The site on this target, a Nif11 domain-containing protein, sets a mixed chemical problem. Greasy and aromatic side chains lie exposed on a helical face, but acids and arginines are scattered among them. A binder has to cover the nonpolar patches while giving the charges suitable partners, or at least not crowding them with like charge.

Everything said here about binding comes from computed structure predictions, not from experiments. Whether any of these designs binds in reality is unknown.

Target sequence: MITRDTLASQLRDYLQRRITRAALVDWAEHAMMDEEFDNQDFETIREITGRLGLADVREFGLTWEDFEGYLSRLGYRAKVDVVQAS

Starting binder, a 91-residue minibinder: SDEKTIEELESLIDSYKERLKEKGLSKNEREVVETFLFIALLKLFFKLIKESGNKEEALKILEEMEDDFKDDEKDFDDDIKFEFREEIIEQ

Predicted structure:
Amino acid sequence: MITRDTLASQLRDYLQRRITRAALVDWAEHAMMDEEFDNQDFETIREITGRLGLADVREFGLTWEDFEGYLSRLGYRAKVDVVQAS
Amino acid sequence: SDEKTIEELESLIDSYKERLKEKGLSKNEREVVETFLFIALLKLFFKLIKESGNKEEALKILEEMEDDFKDDEKDFDDDIKFEFREEIIEQ
């Protein structure tokens, strides 16, 4: 079952570079084919997961602001820390 | 990344269309399959334009999407239609 929390985990894993963009898109495609979407928050989960399915098309790539917005709609906040590399 | 080929996208689209013919799909299940059918058609459209330059076949895909989804009010529909028209004009 795809829930707001399983979806948010995929977004986080992508933003933290634990999975690639291709893996995120593949996950969204398999979720839509093989899993049920939680009736709670269904439209939000469907819309975001569907939009992830387009993320490998150049014209429909996603920005940081897009992911921040998706996480917010799923009940999460995203923060970026900029640290000195040296 | 491993993009699907034109043949793979066509096979996927056929699979989704067959799924939509099944009796017993719930309303939510139908909406999910329709969402991904639209996405697969969109990917096929851009691949036909960019890889093969086959404008005629790409226009058939656009007409199919307009016929199948013309009454849908999805947040990204307007952006997608704009990208379609720009891509056709540039080709």

The starting binder lays its second helix across the site, with support from its fourth helix and a few loop residues. Its Val32, Phe36, Ile39, Leu42 and Phe46 meet target residues such as Met32, Phe42, Leu54 and Phe60, while its Lys43 pairs with target Glu29 and Asp56. Each variant below is built on the incumbent, the best design so far, and replaces it only if predicted to be better.

## Variant 1: F45I

Q: Binder Phe45 sits on helix 2 but has no steady contact with the target. Rate F45I as positive, negative or null for affinity.

A: Positive, by prediction, so the change is carried forward. Ile45 doesn't touch the target either. Nearby, binder Phe76 now reaches target Glu47 and Phe84 reaches Phe60, while Leu42 loses Leu54 and Phe60. The smaller side chain may let the binder's own helices settle differently, but the contacts don't prove it.

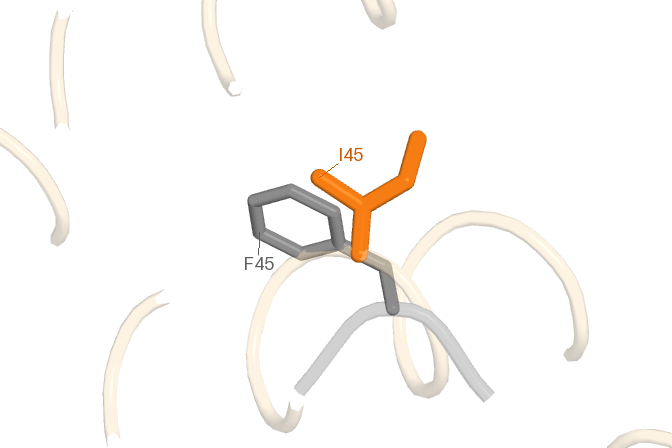
F45I, with the old side chain in gray and the new one in orange; no target residue, which would be blue, is close enough to be drawn. Here and below, any dashes link polar atoms that lie close in one sampled model; the text goes by what most predictions agree on, which may be fewer bonds.

## Variant 2: F36Y

Q: Phe36, in the middle of binder helix 2, lies against target Ala28, Glu29, Met32, Thr49 and Gly50. Does F36Y help or hurt?

A: It hurts, according to the model, and the incumbent stays. Tyr36 keeps Glu29 and Met32 and adds Met33, but gives up Ala28, Thr49 and Gly50. Binder Tyr16 also lets go of target Met32. The added polar hydroxyl probably suits this largely nonpolar pocket less well.

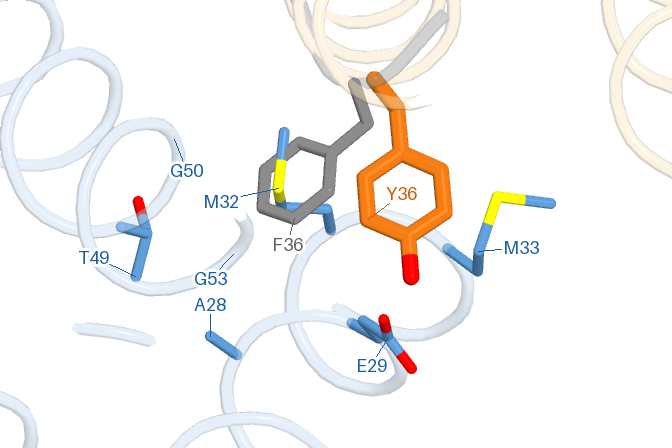
F36Y beside target residues including Ala28, Glu29, Met32, Met33, Thr49 and Gly50.

## Variant 3: D2E and F76K

Q: Two changes come together. Binder Asp2, in a loop, only grazes target Ala22 and Asp56. Phe76, on helix 4, covers target Glu47, Gly50 and Arg51. How does the pair fare against the incumbent?

A: It is predicted to fare worse, and the incumbent stays. Glu2 has no steady contact, and Lys76 now sits against target Arg46. Placing a positive charge beside an arginine is a likely drawback, though the two changes can't be separated.

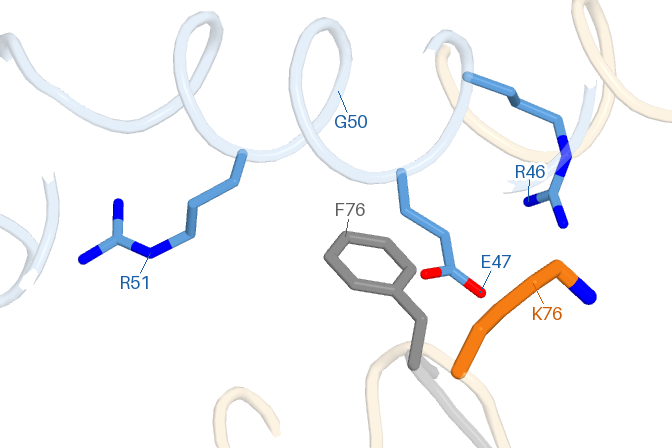
F76K beside target Arg46, Glu47, Gly50 and Arg51.

## Variant 4: E83R

Q: Glu83, on binder helix 4, forms a salt bridge with target Arg51 and rests against Phe60. Rate E83R as positive, negative or null for affinity.

A: Null, most likely, so the incumbent stays. Arg83 keeps its contact with Phe60 but now puts like charge near Arg51. Since the predicted ranking hardly moves, the original salt bridge may contribute little.

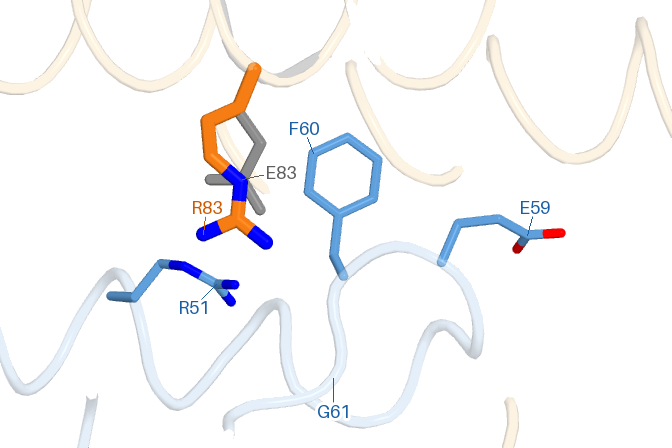
E83R beside target Arg51, Glu59, Phe60 and Gly61.

## Variant 5: A40M

Q: Ala40, on binder helix 2, makes no steady target contact. Does A40M help or hurt?

A: It helps, and by a large margin in the prediction, so Met40 joins the incumbent. The new side chain reaches target Glu29. Around it, binder Thr35 meets target Met32, Phe36 meets Met33 and Leu42 meets Leu54, though Tyr16 loses Met32. A longer, nonpolar side chain probably covers surface that alanine is too short to reach.

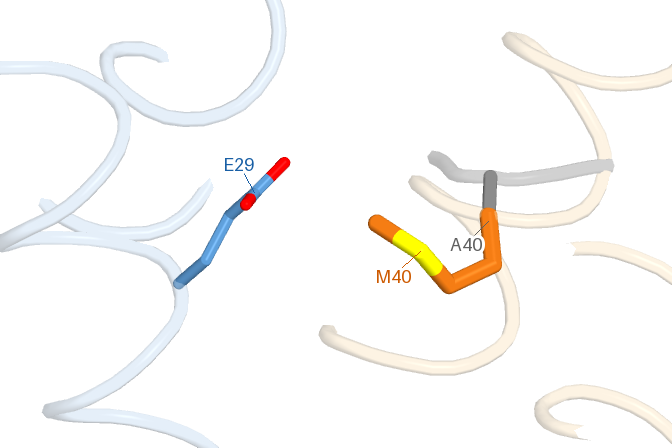
A40M beside target Glu29.

## Variant 6: K4V, M40F and E83P

Q: Three changes arrive at once. In the binder, loop residue Lys4 has a salt bridge with target Glu29, Met40 lies against that same glutamate, and Glu83 touches Phe60. How does this variant compare with the incumbent?

A: The model expects it to fare worse, and the incumbent stays. Val4 only brushes Glu29, Phe40 still contacts it, and Pro83 has no steady contact. Losing the charge pair at position 4 may contribute, but the variant doesn't show which change matters.

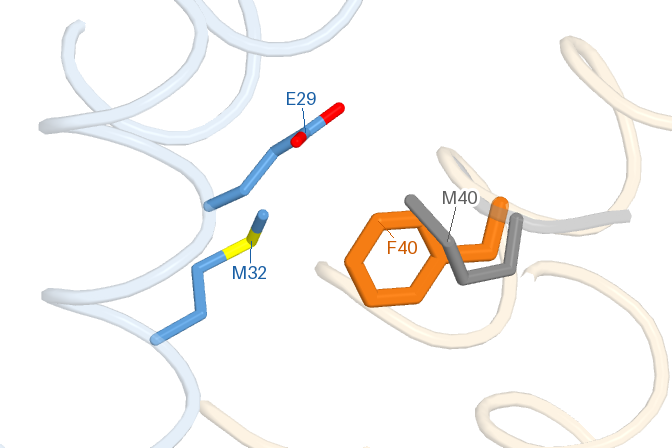
M40F beside target Glu29 and Met32.

## Variant 7: Q91K

Q: Gln91, at the very end of the binder, has no steady target contact. Rate Q91K as positive, negative or null for affinity.

A: Null, as predicted, and the incumbent stays. Lys91 finds no steady partner either. Binder Glu87 drifts off target Glu59, and Lys50 is no longer close to Arg58, but neither shift appears to matter much.

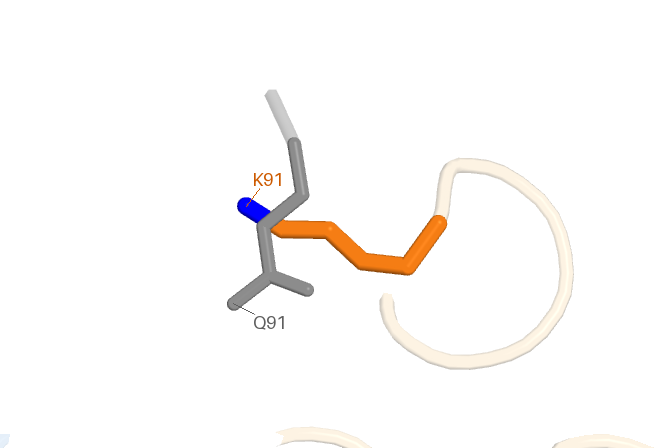
Q91K, with the old binder laid onto the new pose; no target residue is close enough to be drawn.

## Variant 8: V32I

Q: Val32, on binder helix 2, nestles against target Met32, Phe37 and Phe42. Does V32I help or hurt?

A: Neither, in the model's view, so the incumbent stays. Ile32 touches the same three residues. Both side chains are nonpolar and close in size, which fits the level result.

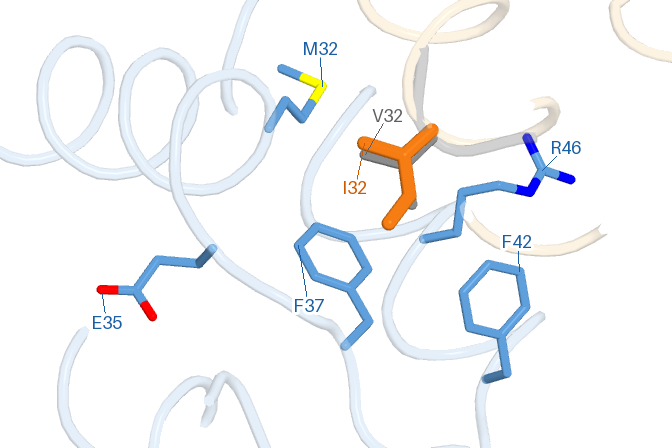
V32I beside target Met32, Glu35, Phe37, Phe42 and Arg46.

## Variant 9: K50R, I80T and E83Q

Q: In the binder, Lys50 on helix 2 pairs with target Glu59 and sits near Arg58, while Ile80 and Glu83 on helix 4 both touch Phe60. How does the triple change fare against the incumbent?

A: It is predicted to fare about equally, and the incumbent stays. Arg50 keeps the salt bridge and also leans on Arg58. Thr80 and Gln83 lose Phe60, but binder Asp75 gains a salt bridge with target Arg46, and Phe76 reaches Arg51 and Leu54. These gains may offset the losses.

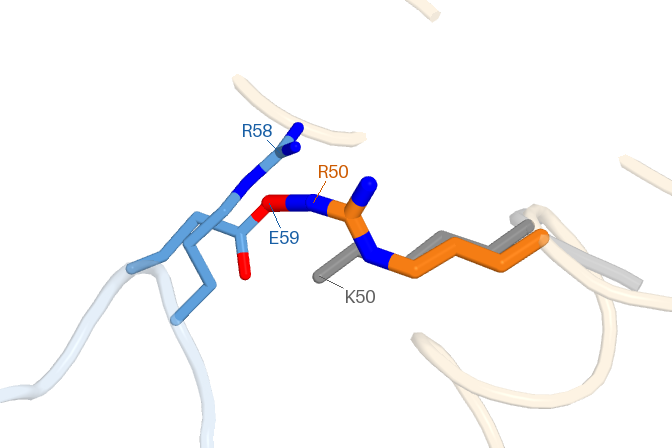
K50R beside target Arg58 and Glu59.

## Variant 10: E73D

Q: Glu73 lies in a binder loop, without steady target contact. Rate E73D as positive, negative or null for affinity.

A: Null, most likely, and the incumbent stays. Asp73 is equally free of the target. The charge is unchanged and the side chain is only slightly shorter, so a level prediction is unsurprising.

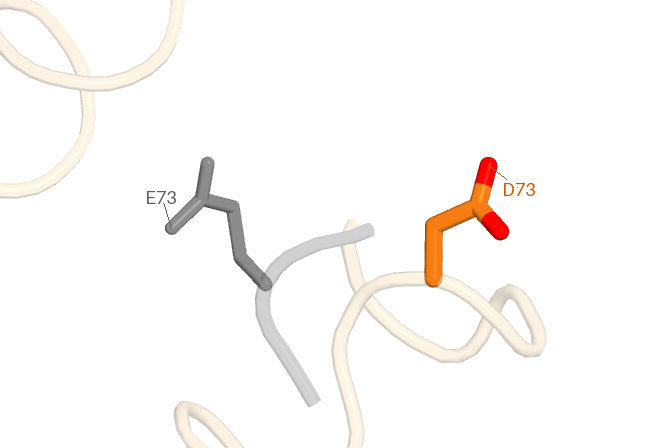
E73D, with the old binder laid onto the new pose; no target residue is close enough to be drawn.

## Variant 11: F36Y and E87P

Q: F36Y returns, now with Met40 in the background and E87P alongside. Binder Phe36 currently contacts target Glu29, Met32 and Met33; Glu87, on helix 4, lies against Glu59 despite their like charge. Does the pair help or hurt?

A: Neither, the prediction says, so the incumbent stays. Tyr36 keeps all three of its predecessor's contacts, whereas the earlier tyrosine lost several. Pro87 touches nothing steadily, and the backbone of binder Ser1 gains a hydrogen bond to target Asp26. Removing a like-charge neighbor may offset some cost of the tyrosine, but the pair can't settle that.

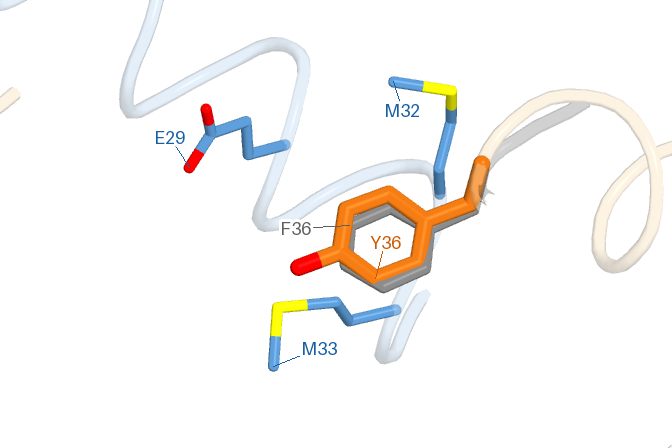
F36Y beside target Glu29, Met32 and Met33.

## Variant 12: K4M, N28F and F46K

Q: Three binder contacts change together. Lys4 pairs with target Glu29; Asn28, on helix 2, hydrogen-bonds to Asn39 and touches Phe42; Phe46, further along that helix, covers Val57, Glu59 and Phe60. How does the variant fare against the incumbent?

A: It is predicted to fare far worse, and the incumbent stays. The model no longer settles on a trustworthy arrangement, so there are no new contacts to interpret. Swapping an aromatic for a charged lysine beside Val57 and Phe60 is a plausible contributor, but the blame can't be divided among the three.

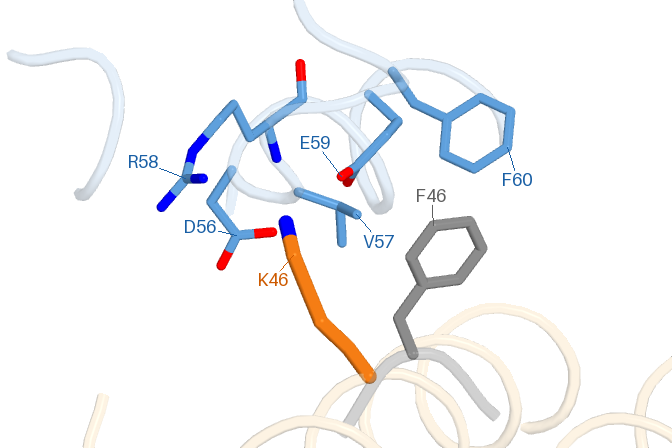
F46K, with the variant laid onto the earlier design's pose, beside target Asp56, Val57, Arg58, Glu59 and Phe60.

## Variant 13: N28R

Q: Here binder Asn28 changes alone, starting from its hydrogen bond to target Asn39 and its contact with Phe42. Rate N28R as positive, negative or null for affinity.

A: Null, by prediction, and the incumbent stays. Arg28 preserves both interactions and lies more closely against Asn39. Binder Glu31 loses its salt bridge with target Arg46. Arginine is also polar and can hydrogen-bond, which probably explains why it is tolerated.

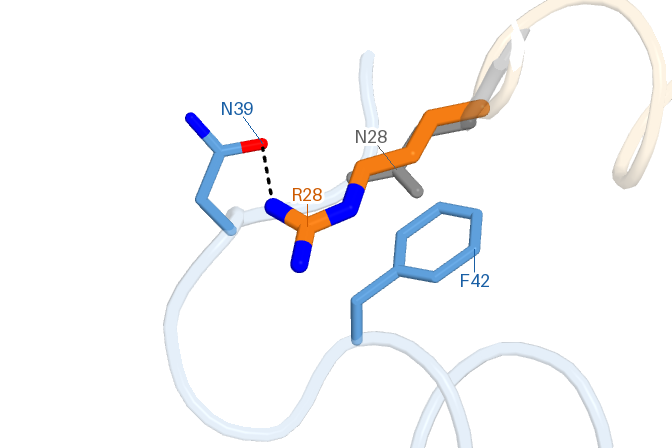
N28R beside target Asn39 and Phe42.

## Variant 14: K43L

Q: Lys43, on binder helix 2, forms salt bridges with target Glu29 and Asp56, hydrogen-bonds to the backbone of Gly53 and touches Val57. Does K43L help or hurt?

A: It hurts badly, according to the model, and the incumbent stays. Leu43 contacts Leu54 but has no charge to offer the two acids. Binder Met40 also loses Glu29, and Leu42 loses Leu54. Because this change is made alone, the predicted drop can be traced to it, most likely through the lost charge pairing.

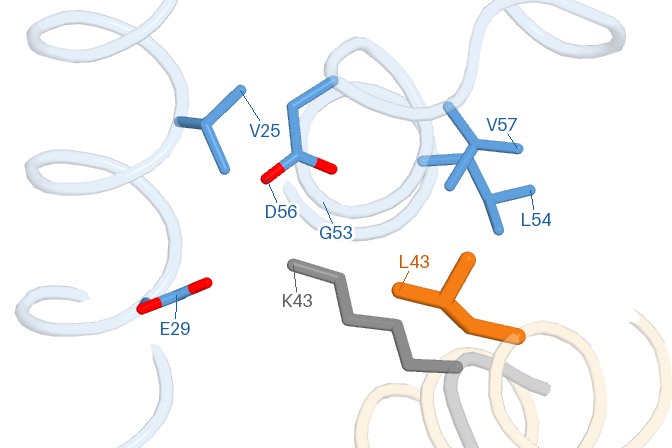
K43L beside target Val25, Glu29, Gly53, Leu54, Asp56 and Val57.

## Variant 15: K43E and E83L

Q: Binder Lys43 changes again, this time to an acid, along with Glu83, which touches target Phe60. How does the pair fare against the incumbent?

A: The prediction has it faring far worse, and the incumbent stays. The whole pose shifts. Glu43 rests against Val57 and Phe60, Leu83 finds no steady contact, and Met40 lets go of target Glu29. Reversing the charge near Glu29 and Asp56 probably creates repulsion, although E83L may add to the damage.

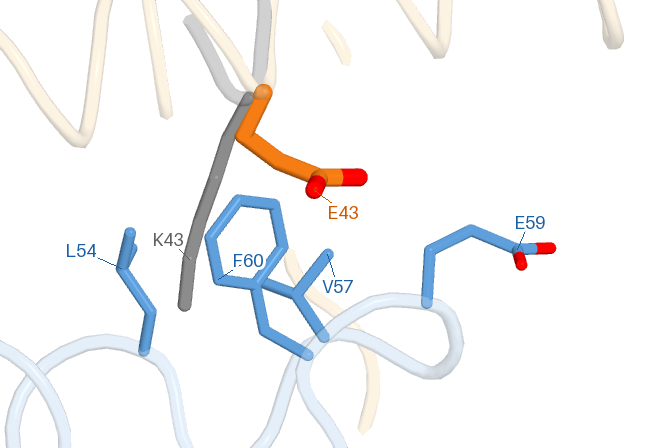
K43E, with the old binder laid onto the new pose, beside target Leu54, Val57, Glu59 and Phe60.

## Variant 16: D67E and F84A

Q: Binder Asp67 on helix 3 and Phe84 on helix 4 both lack steady target contact. Rate D67E with F84A as positive, negative or null for affinity.

A: Positive, most likely, so both changes are carried forward. Glu67 stays clear of the target, and Ala84 just grazes Phe60. Elsewhere, binder Asp77 gains a salt bridge with target Arg46 and Phe76 reaches Arg51, while Lys50 loses its pairing with Glu59. The new salt bridge may help, but neither change can claim the credit alone.

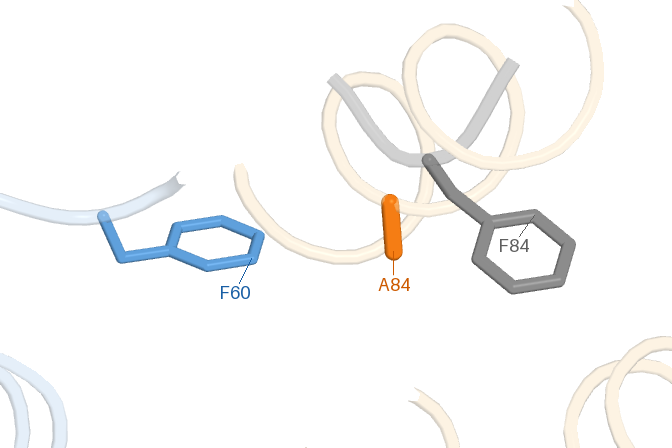
F84A beside target Phe60.

## Variant 17: V32I, I49L and D79Q

Q: V32I returns with two companions. Binder Val32 touches target Met32, Phe37 and Phe42; Ile49 on helix 2 and Asp79 on helix 4 have no steady target contact. Does the trio help or hurt?

A: It helps, the model predicts, and all three changes are carried forward. Ile32 keeps its contacts and adds Arg46, and binder Ile80 meets Arg51, though Glu31 loses its salt bridge with Arg46. V32I alone was level, so the gain may come from the other changes or from the combination. The contacts don't decide.

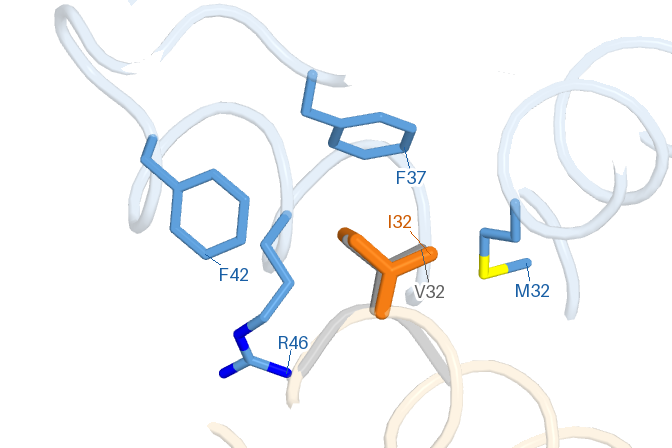
V32I beside target Met32, Phe37, Phe42 and Arg46.

## The best design and what the site wants

The best design of the run is this one, carrying F45I, A40M, D67E, F84A, V32I, I49L and D79Q. It is predicted to be far better than the starting binder.

Final binder sequence: SDEKTIEELESLIDSYKERLKEKGLSKNEREIVETFLFIMLLKLIFKLLKESGNKEEALKILEEMEEDFKDDEKDFDDQIKFEAREEIIEQ

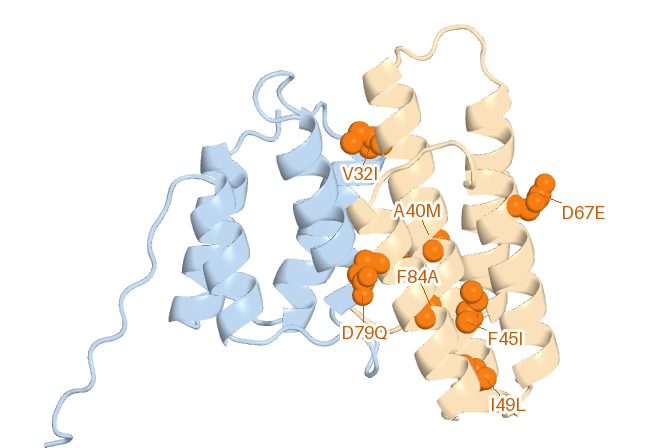
The whole final complex, with the target in pale blue, the binder in pale orange and the side chains that differ from the start as orange spheres.

The predictions favor a binder whose second helix carries most of the interface. Position 43 gives the clearest lesson: it wants a lysine facing target Glu29 and Asp56. Leucine alone is heavily penalized, and glutamate fares just as poorly in a pair.

Around that lysine, the helix wants nonpolar side chains. Valine and isoleucine look interchangeable at 32, and methionine at 40 is strongly favored over alanine. Phenylalanine is the safer choice at 36, since tyrosine was worse alone and level only in a later pair. Ile39 and Leu42 cover target Leu54 but were never varied. Phe46 covers Val57 and Phe60, and the model lost its pose when lysine replaced it alongside two other changes.

Position 28 wants a polar side chain that can hydrogen-bond to target Asn39; asparagine and arginine serve equally well. Lys4 pairs with Glu29 and seems worth keeping, though it was only changed in groups. On helix 4, an aromatic at 76 looks better than a lysine near Arg46, again with some doubt, while an acid at 77 can pair with that arginine. Position 83 tolerates arginine.

What to avoid, above all, is removing or reversing the positive charge at 43. Placing lysine where an aromatic covers the surface also looks risky. Finally, residues that never touch the target still deserve attention: F45I was predicted to help without making a single steady contact of its own.